The target is a glucosaminidase domain-containing protein from Chitinophaga.

Target sequence: MKKFKPVSVELMQETGIPASVILGVAMLESGTGTSRNARLLHNHFGIVGKNNIHQIKPGTRSRYKQYANDLASYEHFVAVLAKKKWFNNLKGNNQFAVWLKHMNHSGYSSAGHEWIRRVTNIINSHKLYKLDEGMDSVARGSSWLTVGAPPTTDDQ

Starting binder sequence: MSKEKFYEIARKFRKIAREKLGYNDIELLIKFYSGGNLEEAQKYIEKFLKNPKGKEILKELLKQ

Structure prediction before any mutation:
Amino acid sequence: MKKFKPVSVELMQETGIPASVILGVAMLESGTGTSRNARLLHNHFGIVGKNNIHQIKPGTRSRYKQYANDLASYEHFVAVLAKKKWFNNLKGNNQFAVWLKHMNHSGYSSAGHEWIRRVTNIINSHKLYKLDEGMDSVARGSSWLTVGAPPTTDDQ
Amino acid sequence: MSKEKFYEIARKFRKIAREKLGYNDIELLIKFYSGGNLEEAQKYIEKFLKNPKGKEILKELLKQ
């Protein structure tokens, strides 16, 4: 739980996604890091994909993607959100409820409003929303996707 | 190079872009994770390196 606050804050600054959303969803989906997917596959978000779990624990099967480390699953999660059509409209918005609403409407969880309620309870009970107050101006600014190309030497 | 090594380089690239040039490079996340297509991510970096700011990032990376 607490060891992933720095990763979530760093990714917030890099993407404009609230750290509370990143960490809150990870805590819900990984059972606060105790799930088999998190321990054996480094998968904190329940993303489906290829794995070699039978080589780690013979007789075990999983549909969940294996990552080289925990950071990779966090990076993949934010990349998934960054592809959403609504992402550029929400980038830099530090109100986690807005993010959870859009994620739910795009089908992130089949549990609907119950999923929103459970993530919201985690964010509130652990006061994760305080992390979002640290979102900086670069996190709120433009990206290559917004402007189409890297800044030039004559940019203002 | 391996996917894992490229992950590390891409992350450092994004951090330097943010810290030195004041922008976030989300495209590397998307290009790399959207299909695991290392080739597209490399082409993106090659295009960026035509820009003097991209060469600045490369210099900082090589100091690592």

All structures and binding effects here are computed estimates that await experimental confirmation.

## Step 1

Would you expect the binder mutations Asp25Thr and Tyr33His to destabilise the complex?

Prediction: No, it is likely stabilised greatly, and this becomes the current lead. Loop residue Asp25 only grazed target Trp144, whereas Thr25 hydrogen-bonds to target Glu14, which probably prefers a neutral neighbour. His33 gives up tyrosine's hydrogen bond to target Glu75 but keeps contact with Glu75 and His76 and adds Ala79. The binder also shifts, its Arg18 trading a salt bridge with target Asp136 for bridges with Glu10 and Glu14. Neither mutation can be credited alone.

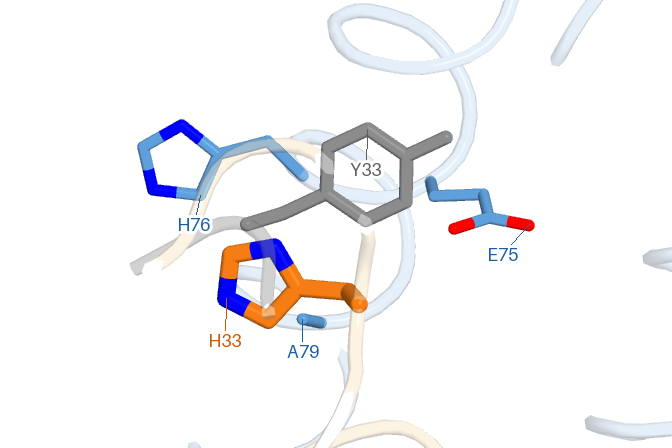
Tyr33His beside target Glu75, His76 and Ala79, with the old binder laid onto the new pose (old side chain gray, new orange, target residues blue). The close-ups each come from a single predicted structure, whose polar contacts are dashed; the text counts only contacts that most of the models share.

## Step 2

Relative to the current lead, would Thr25Gln and Glu27Met raise or lower binding?

Prediction: Lower it sharply, most likely. No reliable pose emerges. Glutamine may be too long to reproduce Thr25's hydrogen bond to target Glu14, while methionine removes a second-helix charge beside target Val147.

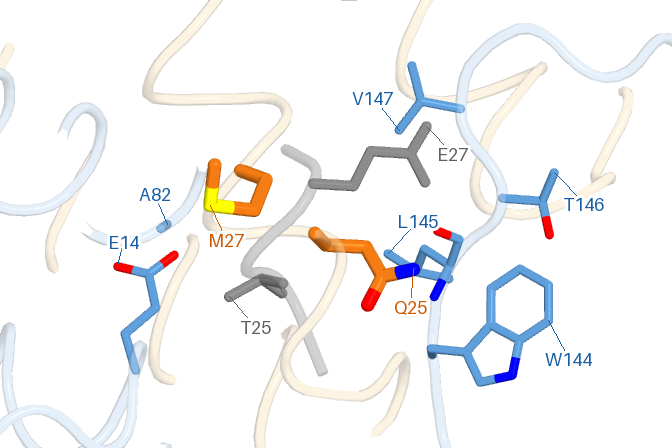
Thr25Gln and Glu27Met overlaid on the earlier pose, near target Glu14 and Val147.

## Step 3

Do Arg18Glu and Gly35Thr weaken or strengthen the binder's grip?

Prediction: They weaken it severely, leaving its placement uncertain. Arg18, in the first helix, pairs with target Glu10 and Glu14, which would probably repel a glutamate. Loop residue Gly35 only brushes the target.

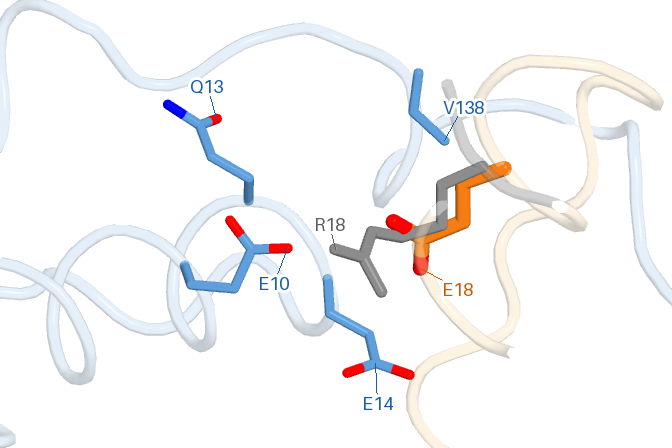
Arg18Glu overlaid on the earlier pose, near target Glu10 and Glu14.

## Step 4

Would you expect Arg14His and Gly22Glu to destabilise the complex?

Prediction: Yes, probably severely. The binder finds no dependable position. Its Arg14 bridges target Glu14 and Glu75, a role that short, mostly neutral histidine seems unlikely to fill. Replacing Gly22, which skims target Val138, may also restrict the loop.

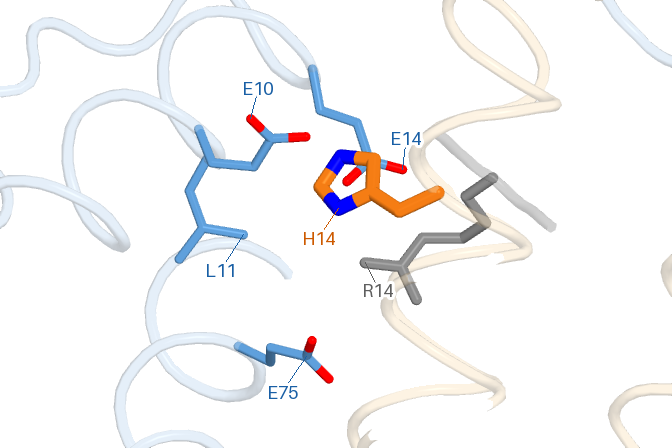
Arg14His overlaid on the earlier pose, near target Glu14 and Glu75.

## Step 5

Would Glu4Leu, Asn24Ile and Ile57Leu be expected to raise or lower binding?

Prediction: Lower it greatly, with no trustworthy pose. Binder positions 4 and 57 are peripheral, but Asn24 makes a backbone hydrogen bond with target Leu145. Isoleucine retains the backbone atoms, yet its branching could distort this loop.

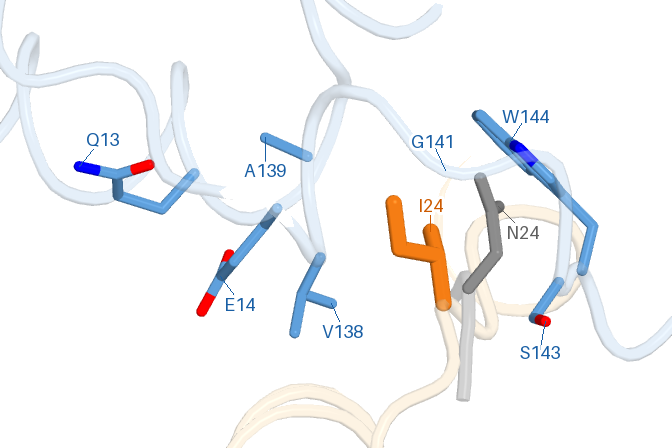
Asn24Ile with target Gln13, Glu14, Val138 and Trp144.

## Step 6

Do Glu19Arg and Leu28Arg loosen or tighten the grip?

Prediction: They loosen it drastically, and the docking becomes uncertain. Removing Glu19's negative charge near target Glu10 looks helpful, but Leu28 rests against target Val147, a nonpolar partner probably ill suited to arginine.

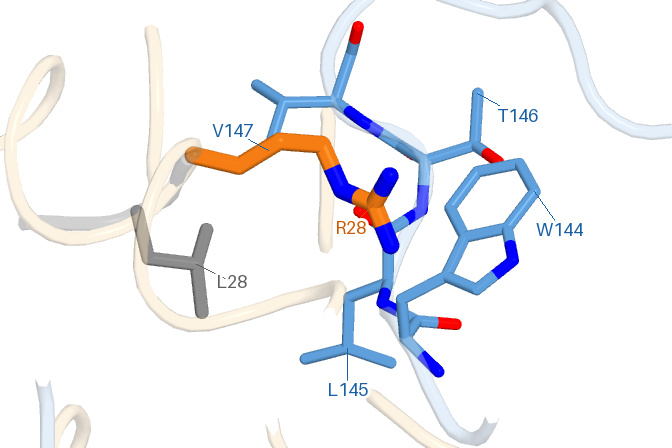
Leu28Arg overlaid on the earlier pose, near target Leu145 and Val147.

## Step 7

Would you expect Arg18Glu with Leu28Ala to destabilise the complex?

Prediction: Yes, likely by a wide margin. No clear binding arrangement remains. The charge facing target Glu10 and Glu14 is again reversed, and alanine offers target Val147 less surface than leucine. Either could explain the loss.

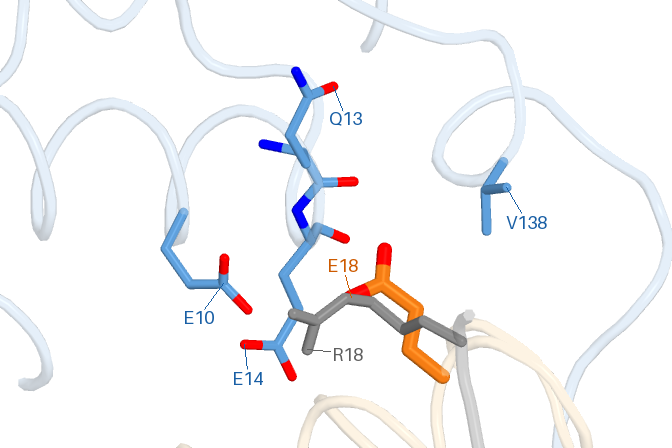
Arg18Glu overlaid on the earlier pose, near target Glu10, Gln13 and Glu14.

## Step 8

Relative to the current lead, would Tyr23Asn and Glu27Tyr raise or lower binding?

Prediction: Lower it substantially, without a settled pose. Asparagine removes the loop's aromatic ring from target Leu145, while a bulky tyrosine at 27 may crowd target Val147.

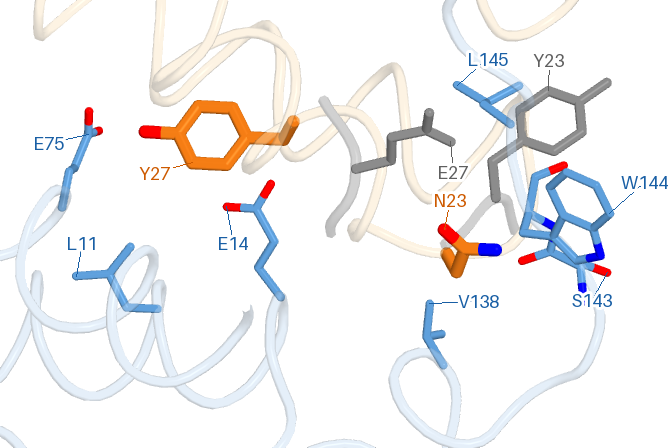
Tyr23Asn and Glu27Tyr overlaid on the earlier pose, with target Trp144 and Leu145.

## Step 9

Do Arg18Asn, Pro52Ile and Ile57Leu weaken or strengthen the grip?

Prediction: They weaken it greatly, leaving the pose unresolved. Pro52 and Ile57, in the fourth helix, hardly reach the target. Asparagine cannot form Arg18's salt bridges with target Glu10 and Glu14, suggesting that even neutralising this position is costly.

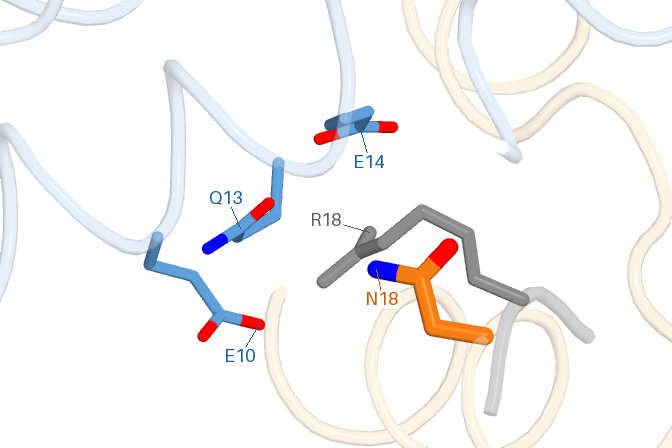
Arg18Asn overlaid on the earlier pose, near target Glu10, Gln13 and Glu14.

## Step 10

Would you expect Tyr23Phe, Thr25Tyr and Lys47Asn to destabilise the complex?

Prediction: Yes, likely severely. Tyr25 leans on target Trp144 in place of threonine's hydrogen bond to Glu14, and Phe23 keeps only glancing contacts. The binder shifts, separating its Arg18 from its salt bridge to target Glu14 and its Leu28 from target Val147. These losses plausibly outweigh the new contacts. Position 47 makes no lasting contact in either form.

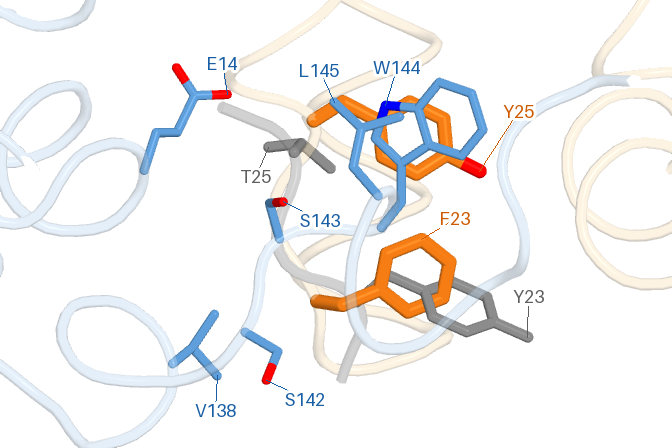
Tyr23Phe and Thr25Tyr with target Glu14, Val138, Trp144 and Leu145.

## Step 11

Would Ile26Val and Ile30Lys be expected to raise or lower binding?

Prediction: Raise it, most likely, making this the current lead. Both second-helix positions keep their partners: target Thr15 and Phe87 for Val26, and Ala82 and Lys83 for Lys30. Lysine's long stem can pack while its charge reaches water. Binder Asn24 gains a hydrogen bond to target Glu14's backbone, and binder His33 one to target Lys83, perhaps reflecting a better fit.

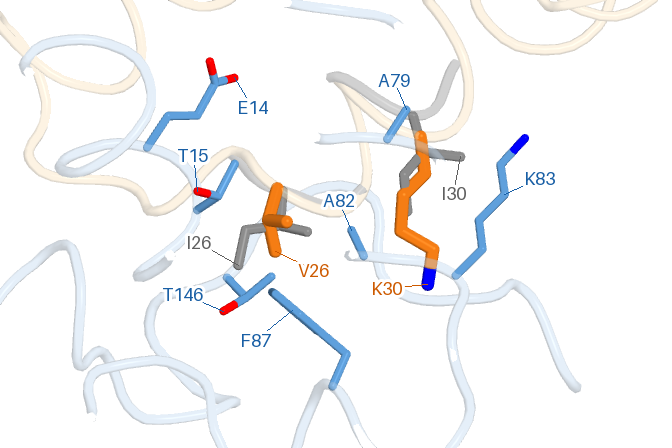
Ile26Val and Ile30Lys beside target Thr15, Phe87, Ala82 and Lys83.

## Step 12

Do Asn24Pro, Thr25Asn and Val26Ser weaken or strengthen the grip?

Prediction: They weaken it profoundly, and no credible pose survives. Asn24 now hydrogen-bonds to the backbone of target Glu14, Val138, Leu145 and Val147, and proline has no hydrogen-bond donor to offer. Asn25 may disturb the bond to target Glu14, while Ser26 puts a polar group where valine met target Thr15 and Phe87.

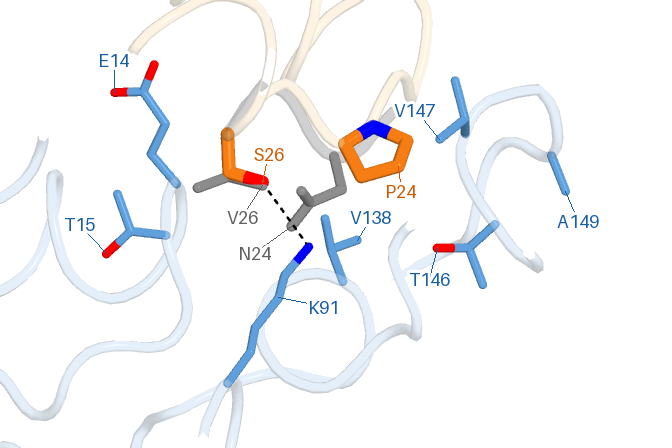
Asn24Pro and Val26Ser with target Glu14, Thr15, Val138 and Val147.

## Step 13

Would you expect Leu38Phe, Ala41Ser and Phe48Tyr to destabilise the complex?

Prediction: No, it is likely stabilised, and these third-helix mutations join the current lead. Positions 38 and 41 have no persistent target contact before or after. Tyr48 keeps phenylalanine's contact with target Gly148 but loses Val147. Elsewhere, binder Ser34 gains hydrogen bonds to target Glu75, while His33 loses its bond to target Lys83. The mutated residues' own contacts do not explain the gain.

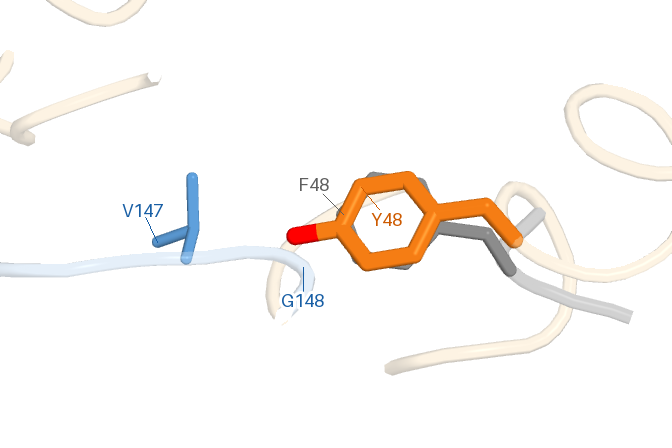
Phe48Tyr beside target Val147 and Gly148.

## Step 14

Relative to the current lead, would Arg14Lys and Leu28Ala raise or lower binding?

Prediction: Lower it steeply, with the binder's position in doubt. Lysine keeps the charge but lacks arginine's broad, forked tip, which may be needed to span target Glu14 and Glu75. Alanine also shrinks the surface against target Val147 and Gly148, so the cause is ambiguous.

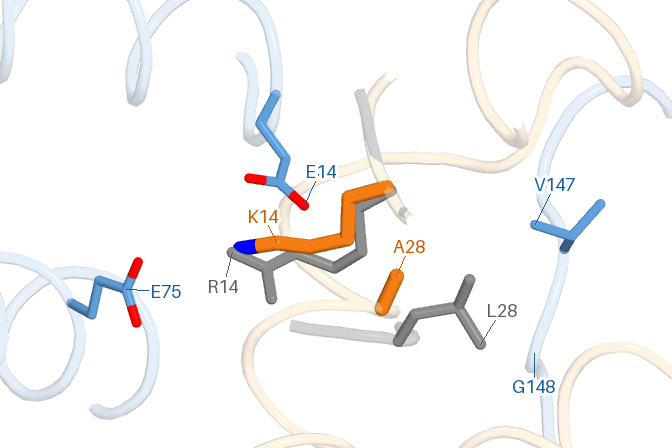
Arg14Lys and Leu28Ala overlaid on the earlier pose, near target Glu14, Glu75, Val147 and Gly148.

## Step 15

Do Lys15Met and Lys53Gly loosen or tighten the grip?

Prediction: They loosen it considerably. Met15 loses lysine's faint contact with target Glu10. Gly53 no longer reaches target Val147 and may make the fourth helix less stable. As the pose shifts, binder Arg11 loses its salt bridge with target Glu75, and binder Tyr23 leaves target Val147.

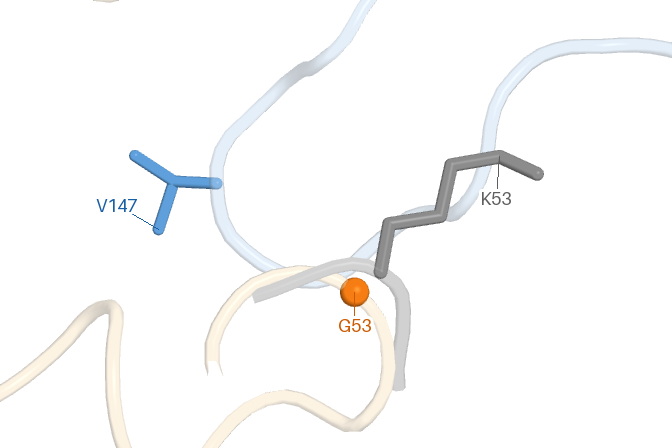
Lys53Gly near target Val147.

## Step 16

Would you expect Glu27Leu and Ile57Leu to destabilise the complex?

Prediction: Yes, likely severely. Glu27 lies along target Thr146, Gly148 and Ala149, but leucine keeps only Ala149. Position 57 loses its slight contact with target Val147. The binder moves, and its Asn24 loses the backbone hydrogen bond to Val147, suggesting a poorer fit along this target loop.

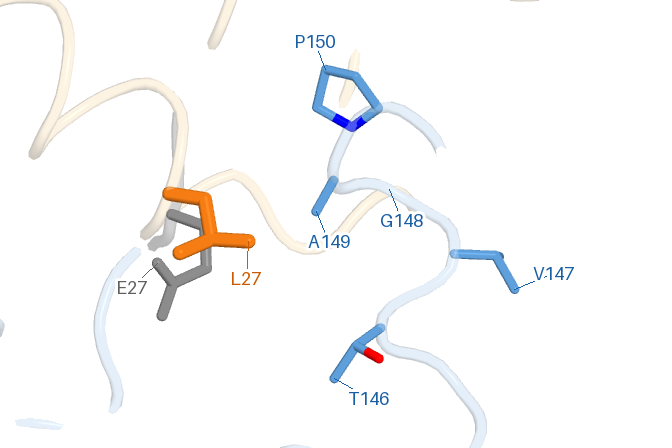
Glu27Leu beside target Thr146, Gly148 and Ala149.

## What the target wants

The best design comes from step 13. It carries Asp25Thr, Ile26Val, Ile30Lys, Tyr33His, Leu38Phe, Ala41Ser and Phe48Tyr, and is predicted to bind far better than the start.

Final sequence: MSKEKFYEIARKFRKIAREKLGYNTVELLKKFHSGGNFEESQKYIEKYLKNPKGKEILKELLKQ

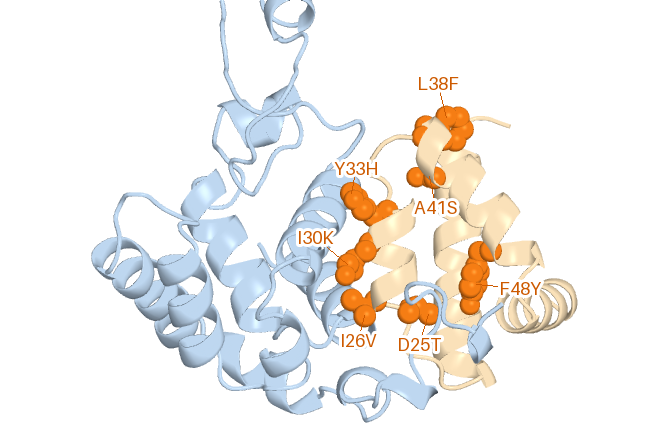
The final complex, with the target pale blue, the binder pale orange and side chains differing from the start as orange spheres.

Mutations always came in groups, so preferences at single positions are inferences. The predictions favor arginines at binder positions 11, 14 and 18, facing the target's acidic Glu10, Glu14 and Glu75. Small polar residues complement them: Thr25 bonds to target Glu14, and Ser34 to Glu75.

On the target's helices, the predictions favor nonpolar Val26 against Thr15 and Phe87, long Lys30 against Ala82 and Lys83, and His33 against Glu75, His76 and Ala79. Along the target loop from Leu145 to Ala149, they favor Asn24's backbone hydrogen bonds, supported by packing from binder Tyr23, Glu27, Leu28, Tyr48 and Lys53.

The modelled losses argue against replacing Arg14 or Arg18, putting branched or rigid residues at 24, enlarging Thr25, making position 27 hydrophobic, shrinking or charging Leu28, and placing glycine at 53.